The target is nicotinamidase.

Target sequence: METVKSTRNVLVAVDVQHDFIDGSLAVTKGEQVVAPLNTIAETVRHHDGQVVFTRDWHPAKTPHFTNFGGQWPVHCVAGTTGASFHDKLDVQPNDIIINKGMGQTDGYSGWEGQSDTGETLETIITPRTPHEKVKVFLGGLATDFCVKATALNIANHFRDDARVSIHLLREAIRAVGLTPTDEEEALAAMKEARVLAVSTDEAKMIIKRSVQ

Starting minibinder sequence: PSEEDLSPEERAYRELVRKLEERGLSADTFLEIIAARSLVNAKEARGVDYIDESLENYDLSPEEKDALRRIARELQ

Predicted complex (target, then binder):
Amino acid sequence: METVKSTRNVLVAVDVQHDFIDGSLAVTKGEQVVAPLNTIAETVRHHDGQVVFTRDWHPAKTPHFTNFGGQWPVHCVAGTTGASFHDKLDVQPNDIIINKGMGQTDGYSGWEGQSDTGETLETIITPRTPHEKVKVFLGGLATDFCVKATALNIANHFRDDARVSIHLLREAIRAVGLTPTDEEEALAAMKEARVLAVSTDEAKMIIKRSVQ
Amino acid sequence: PSEEDLSPEERAYRELVRKLEERGLSADTFLEIIAARSLVNAKEARGVDYIDESLENYDLSPEEKDALRRIARELQ
């Protein structure tokens, strides 16, 4: 049987949840990530790619929260409105949902999470054959926390695998910005790890050109 | 560096810190900074009625919550 060269596009949309947009940890202009993520998700699905959403899915009692010694207010408690994806986020039945921050972990990186059927970012992104290329498109909330942590985990895992590339959706990220330089430092760290920033239009072009 | 050399982001950060301290909140506390920013963002997205709902998620005294409520209503 001949080996078939192929490209698989994967969107990873990080933590686009009510608590990070209009709830207890609302990120400045966080809702602005939704439209570009919906655009890329539609493009990826149309070209037989995979759309993955990560979400914080914390127990009510976790060392992640200040009530139990952590640094964060209560947010994204599993089953609450705050943990729900933003109402305008286009989540389809065949999309993959990865839960993170379960149990006693912080859950900053989507790499640590899994779906209800046990899928992980590792199993989803790993090329299925020696000739398959995988293009990861990453966006969501927040640039300087969960997006950065997820990007660096993916980039470090596949650093010696030329079949995997990672693109940061420039228009689909927003930072917490505890300090004025936090976002710039996060972008620099991701760029050093070869996570390449692209516009929405550039990402659409890359996905369309990758067909066969 | 003088204040006139600060970026717009650094000036906004210092103004937030000043307002926190004017109302007796600790500007060194991660939780107060996050609360103030998140409340402003929630107010802009959902209206002033959501400030109190959001504050329920914070482990802060009633006095601290009152100060943050006032800050969130004043800031943009």

All structures and binding outcomes described here come from computational prediction, not from measurement.

## Variant 1: A42K and Y58R

The binder's Ala42, in helix 2, grazes the target's Asp22, Gly23 and Ala26. Its loop residue Tyr58 hydrogen-bonds to the backbone of target Ser24 and rests against Pro73.

The double variant's predicted affinity decreases relative to the parent, meaning the best design so far, and both swaps are dropped. The variant cannot be placed reliably on the target, and this comparison cannot separate the effects of the two swaps.

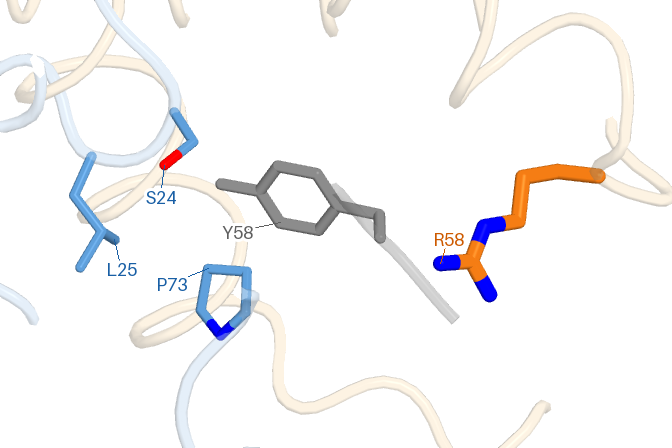
Y58R is overlaid on the parent's pose near target Ser24, Leu25 and Pro73, with the old side chain gray, the new one orange and target residues blue. Throughout, dashed lines are the polar contacts of just the one model drawn; the text follows the consensus of the predictions, so the two can differ.

## Variant 2: D52P

Asp52, in the binder's helix 3, has no lasting contact with the target.

D52P is predicted to disfavor binding, so the parent stays. No dependable bound arrangement emerges. Proline lacks the backbone NH that helices use for hydrogen bonding, so it may distort the helix that presents binder Asn57 to target Ser24 and Val74.

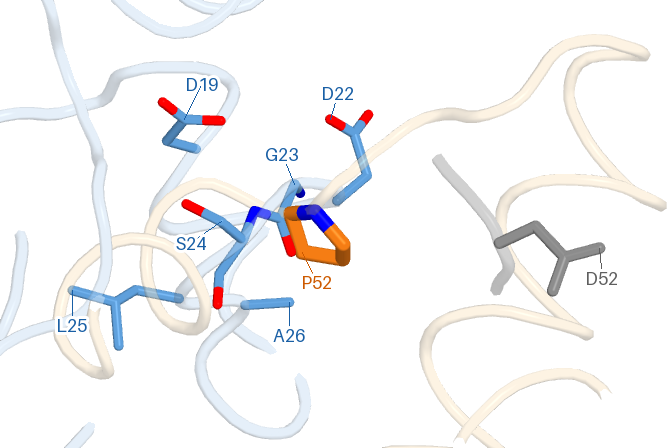
D52P is overlaid on the parent's pose, with target Asp19 and Asp22 through Ala26.

## Variant 3: E64K

This swap reverses the charge of binder Glu64, a helix 4 residue that does not consistently touch the target.

With E64K present, the binder's hold is expected to tighten greatly, and this variant becomes the parent. Lys64 forms no lasting contact either, so contacts do not explain the gain. A change in overall charge or in the binder's own fold may contribute.

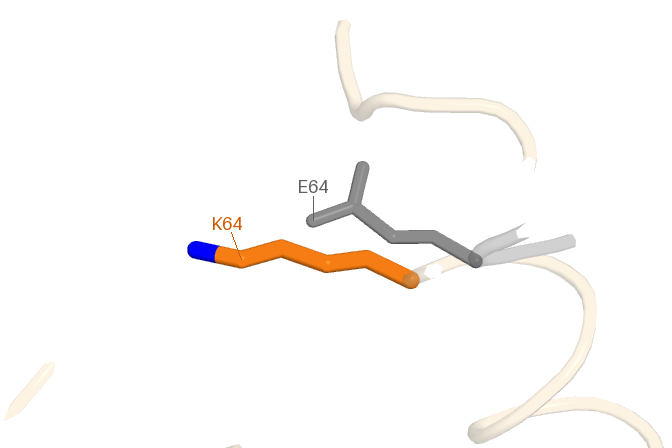
E64K is shown with no target residue near enough to draw.

## Variant 4: Y13W

In the new parent, Tyr13 of helix 1 lies against the target's Leu178, Thr179 and Pro180.

As modelled, Y13W leaves the binder about as sticky as before and is not kept. Trp13 still meets target Thr179 and Pro180 and hydrogen-bonds to the Leu178 backbone, while binder Arg37 gains a bond to the backbone of target Val176. Either aromatic side chain seems able to cover this loop, and extra hydrogen bonds need not bring a net benefit.

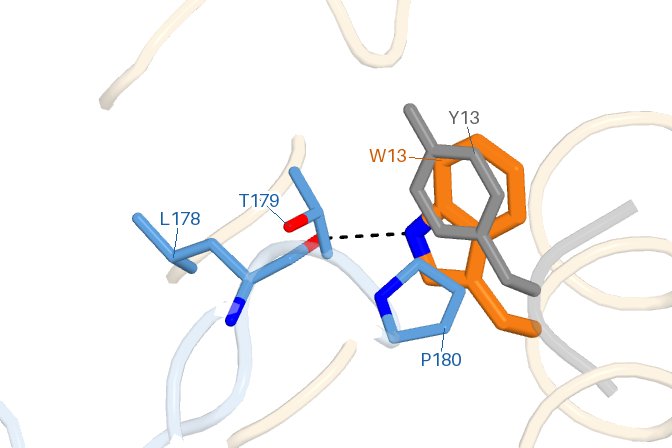
Y13W is shown beside target Leu178, Thr179 and Pro180.

## Variant 5: I33K

The binder's Ile33, in helix 2, makes a nonpolar contact with target Leu178.

With I33K, binding is expected to stay level with the parent, which is retained. Lys33 only brushes that leucine, suggesting that close packing from this position contributes little.

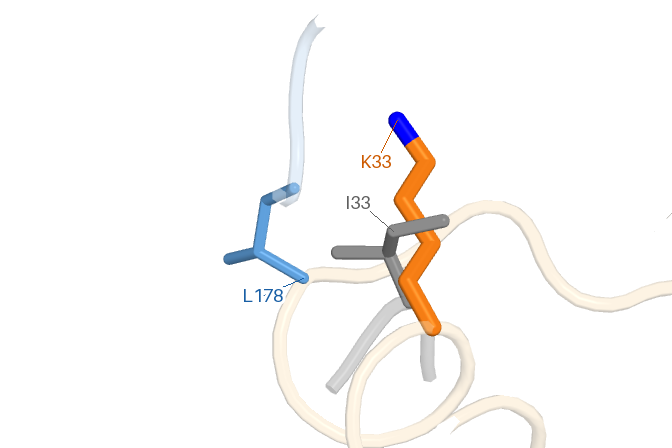
I33K is shown next to target Leu178.

## Variant 6: Y13V

Valine replaces binder Tyr13, whose side chain covers target Leu178, Thr179 and Pro180.

Y13V is predicted to make the binder far less potent at binding and is discarded. Val13 has no stable contact with the target, and binder Pro1 now meets target Pro180. Since tryptophan is tolerated here, valine probably lacks the reach and surface of an aromatic ring.

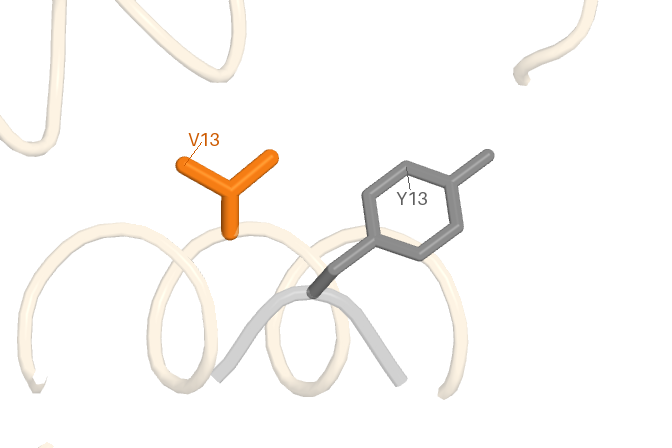
Y13V is shown with the parent overlaid on the variant's pose and no target residue near enough to draw.

## Variant 7: A42S

This swap adds a hydroxyl to binder Ala42, which lightly touches target Asp22, Gly23 and Ala26.

The A42S variant's computed affinity decreases, so alanine stays. Ser42 contacts target Asp22 and hydrogen-bonds to its backbone, and binder Arg37 gains a bond to the backbone of target Val176. These additions do not account for the loss. The cost may lie in stripping water from the hydroxyl, or in serine's weaker preference for a helix.

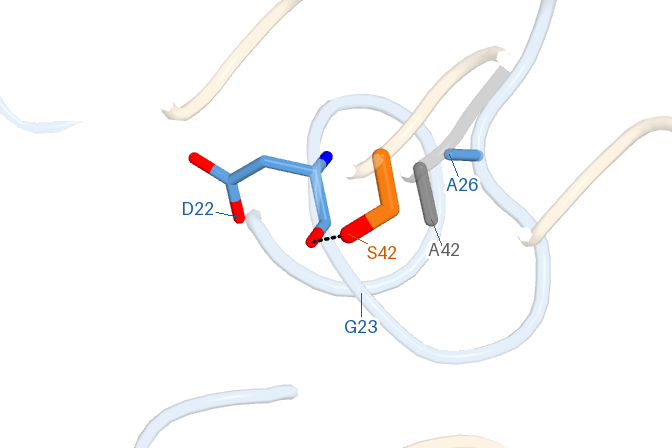
A42S is shown with target Asp22, Gly23 and Ala26.

## Variant 8: Y58R

Y58R now appears alone, replacing the binder tyrosine that bonds to the backbone of target Ser24 and leans on Pro73.

The swap is predicted to strongly disfavor binding and is not carried forward. The bound position becomes too uncertain to assign contacts. Tyrosine offers a flat ring to proline while holding a polar group in a fixed place, a combination that flexible, charged arginine probably cannot reproduce.

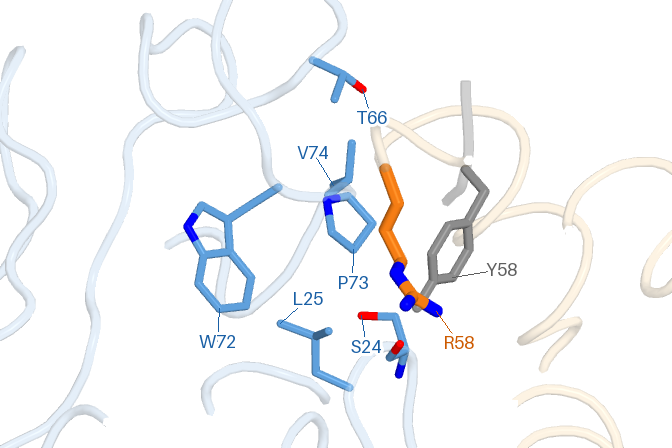
Y58R is overlaid on the parent's pose among target residues including Ser24, Trp72, Pro73 and Val74.

## Variant 9: R46H

Arg46, in the binder's helix 2, lies against target Asp22 and hydrogen-bonds to its backbone.

With R46H in place, the modelled hold loosens, and the parent is unchanged. His46 keeps both interactions, and binder Ile34 gains contact with target Trp72, so no lost contact explains the result. Arginine's positive charge may suit the acidic aspartate better than a mostly neutral histidine does.

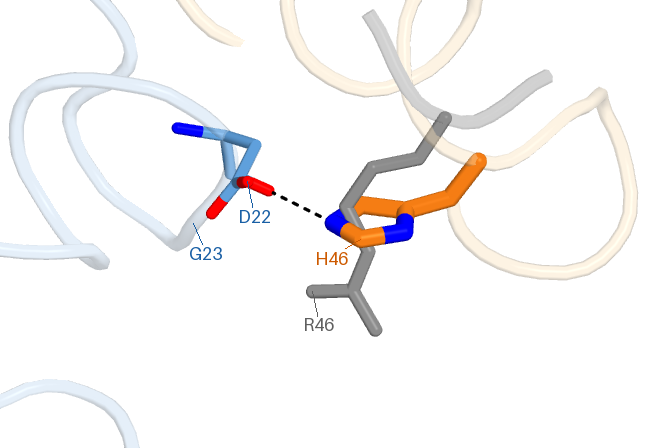
R46H is shown beside target Asp22 and Gly23.

## Variant 10: S54L

The binder's Ser54, in helix 3, only just reaches target Gly23 and Ser24.

With S54L, binding is expected to increase, and the variant becomes the parent, carrying E64K with it. Leu54 settles against both target residues. Glycine leaves its backbone exposed, and a larger nonpolar side chain probably covers that surface better than serine can.

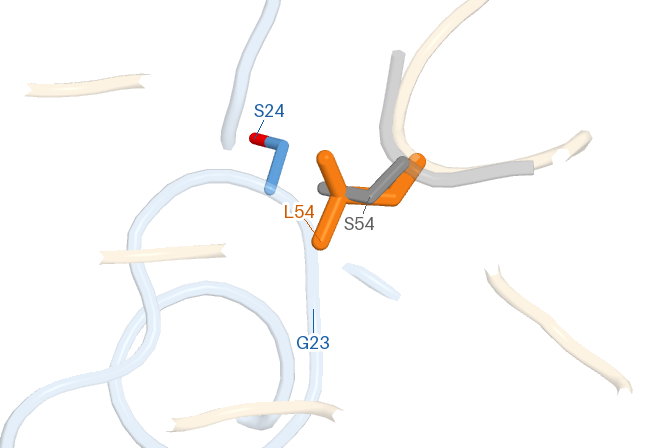
S54L is shown with target Gly23 and Ser24.

## Variant 11: N41A and R46E

Binder Asn41, in helix 2, lies along target Ala26, Val27 and Thr28, hydrogen-bonding to Thr28 and the Ala26 backbone. In this parent, binder Arg46 adds a salt bridge to its other contacts with target Asp22.

Together the swaps are predicted to make the binder far less potent at binding, and neither is kept. No reliable complex is obtained. Glutamate could repel the target's aspartate and alanine could leave a gap, but their shares of the loss are unknown.

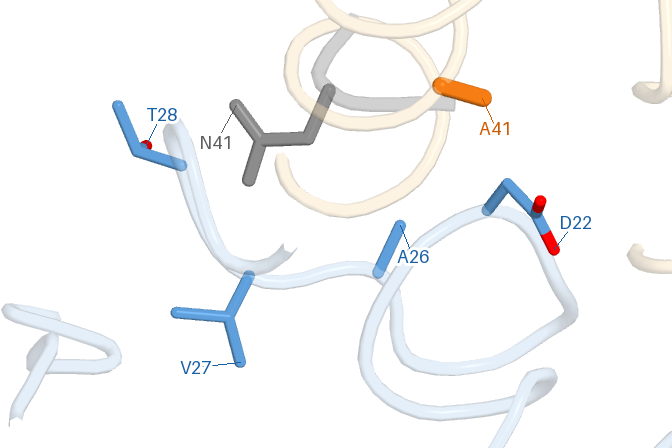
N41A is overlaid on the parent's pose near target Asp22, Ala26, Val27 and Thr28.

## Variant 12: I33K

I33K returns in a parent that contains Leu54, where binder Ile33 only skims target Leu178.

The variant's predicted affinity increases, making it the new parent. Lys33 also only skims the leucine, and the contact changes occur elsewhere. Binder Ile34 gains target Pro73 and binder Tyr50 gains target Gly23, while binder Leu54 and Tyr58 lose packing against target Gly23 and Ser24, respectively. A small shift in seating may be responsible. A swap that is neutral in one parent can behave differently in another.

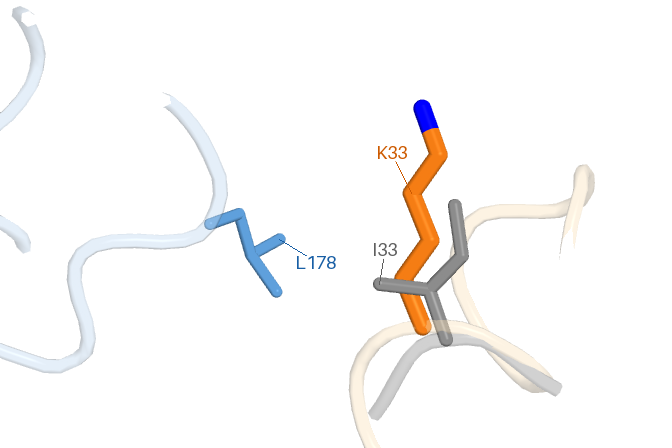
I33K is shown beside target Leu178.

## Variant 13: N41V and L54F

Binder Asn41 contacts target Ala26 through Thr28, with hydrogen bonds to Thr28 and the Ala26 backbone. Binder Leu54 rests on target Ser24.

The pair is predicted to favor binding, and both swaps pass into the parent. Val41 keeps the packing without the hydrogen bonds, and Phe54 covers target Gly23 as well as Ser24. Binder Ser38 now touches target Ala26 and bonds to its backbone, while binder Ile34 leaves target Pro73. Better nonpolar coverage of the loop may outweigh the lost bonds, though neither swap can be credited alone.

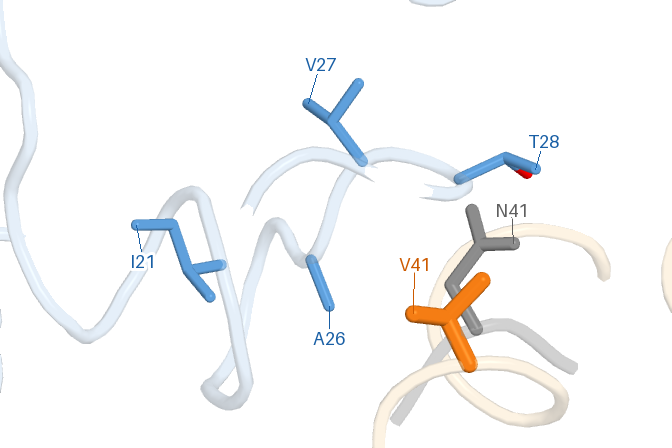
N41V is shown with target Ile21, Ala26, Val27 and Thr28.

## Variant 14: F30R

Phe30, in the binder's helix 2, nestles among target Gln71, Trp72, Phe145 and Leu178.

With F30R present, the binder's grip is expected to stay about the same, so phenylalanine remains. Arg30 loses target Phe145, keeps the other neighbors and hydrogen-bonds to the Gln71 backbone. Binder Ile34 also regains target Pro73. Arginine's long chain and flat tip plausibly replace much of the ring's packing.

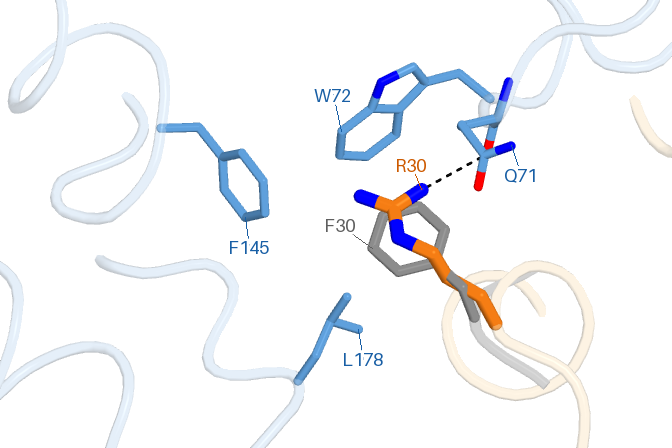
F30R is shown among target Gln71, Trp72, Phe145 and Leu178.

## Variant 15: Y50F

This swap removes the hydroxyl from binder Tyr50, a helix 3 residue that covers target Gly23 and bonds to the Ser24 backbone.

In the prediction, Y50F makes the binder neither more nor less sticky, and it is not adopted. Phe50 keeps the glycine contact without the hydrogen bond, while binder Arg46 gains a salt bridge to target Asp22. The hydroxyl appears dispensable, or its loss is offset.

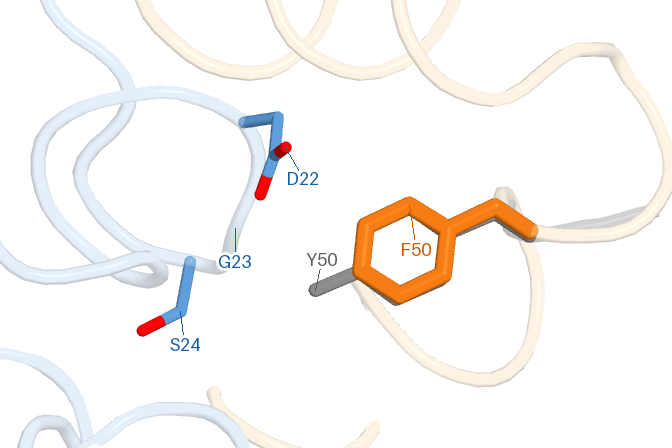
Y50F is shown near target Asp22, Gly23 and Ser24.

## Variant 16: R46T

In the current parent, binder Arg46 simply rests against target Asp22.

With R46T, binding is expected to decrease, and arginine is retained. Thr46 still touches the aspartate, but binder Tyr50 loses its packing against target Gly23. As with histidine, contact alone seems insufficient, which points to arginine's length or charge as the useful feature.

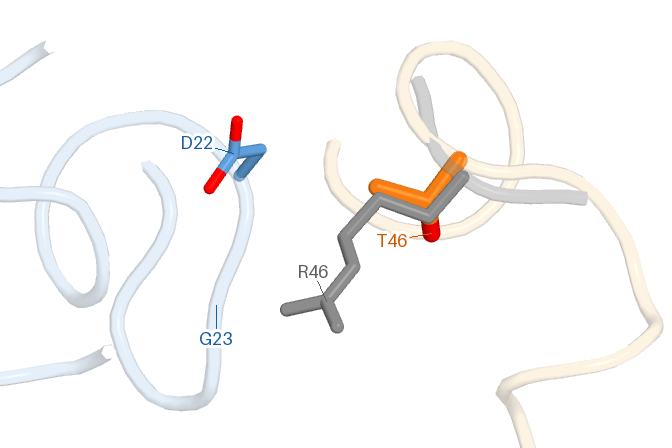
R46T is shown beside target Asp22 and Gly23.

## Variant 17: S38F and F54T

Binder Ser38, in helix 2, sits against target Leu25 and Ala26 and bonds to the Ala26 backbone. Binder Phe54 spans target Gly23 and Ser24.

These swaps are predicted to leave the binder much less potent at binding, and both are dropped. The variant's placement on the target is uncertain. Phenylalanine may crowd position 38, and threonine may uncover the loop beneath position 54. Either or both could be responsible.

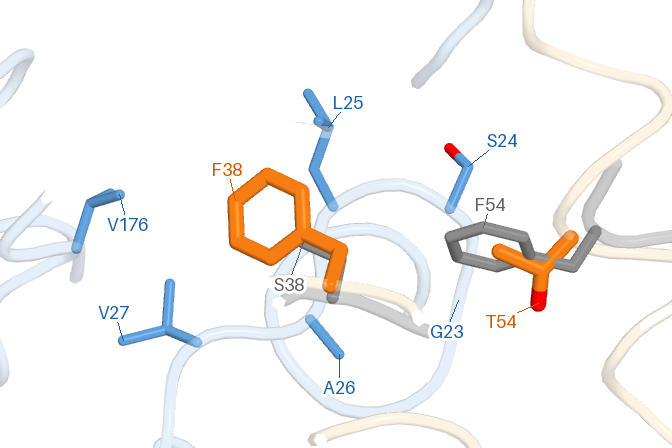
S38F and F54T are shown with target Gly23 through Val27 and Val176.

## Variant 18: S38A

Alanine removes the hydroxyl of binder Ser38, which touches target Leu25 and Ala26 and hydrogen-bonds to the latter's backbone.

The S38A variant's computed affinity is roughly maintained, so the parent stands. Ala38 keeps only the contact with target Leu25, suggesting that small size matters more here than the hydrogen bond.

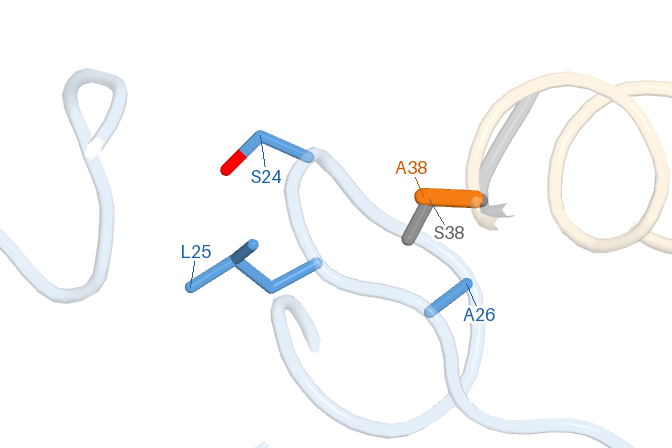
S38A is shown with target Ser24, Leu25 and Ala26.

## The final design

The best design overall is variant 13, which carries I33K, N41V, S54F (by way of leucine) and E64K. It is predicted to bind far better than the starting design, and its interface is modelled with confidence.

Final sequence: PSEEDLSPEERAYRELVRKLEERGLSADTFLEKIAARSLVVAKEARGVDYIDEFLENYDLSPEKKDALRRIARELQ

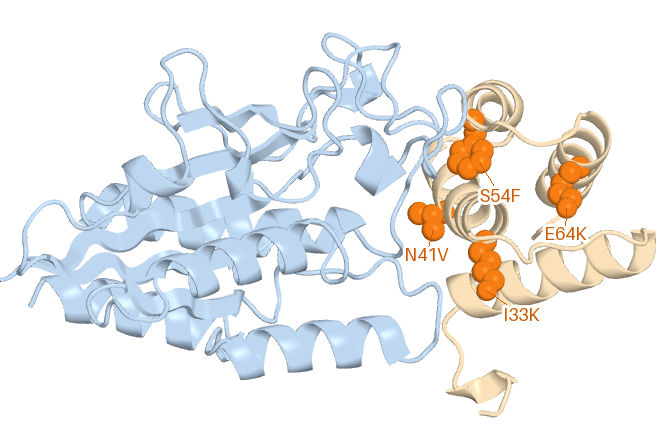
The final complex is shown with the target pale blue, the binder pale orange and the side chains that differ from the start as orange spheres.

## What this target wants from a binder

The predictions favor a binder that covers the target's Asp22 to Thr28 loop with helices 2 and 3. On the binder, that means a large nonpolar residue at 54, alanine at 42 and arginine at 46. Valine at 41 is favored together with Phe54, while serine or alanine serves at 38 and tyrosine or phenylalanine at 50.

Binder Tyr58 bridges target Ser24 and Pro73 and is worth preserving, alongside binder Asn57, which is never varied. Binder position 30 accepts phenylalanine or arginine against target Trp72 and Leu178. An aromatic residue is preferred at binder position 13 in the parent tested, although it is not among the final contacts. Lysines at binder positions 64 and 33 are favored without a clear direct interaction, the latter only in the later parent.

The predictions argue against proline at 52, valine at 13, serine at 42, arginine at 58, and histidine or threonine at 46. They also disfavor N41A paired with R46E, and S38F paired with F54T. Overall, they appear to reward side chains sized to fit the target's loops more consistently than added hydrogen bonds.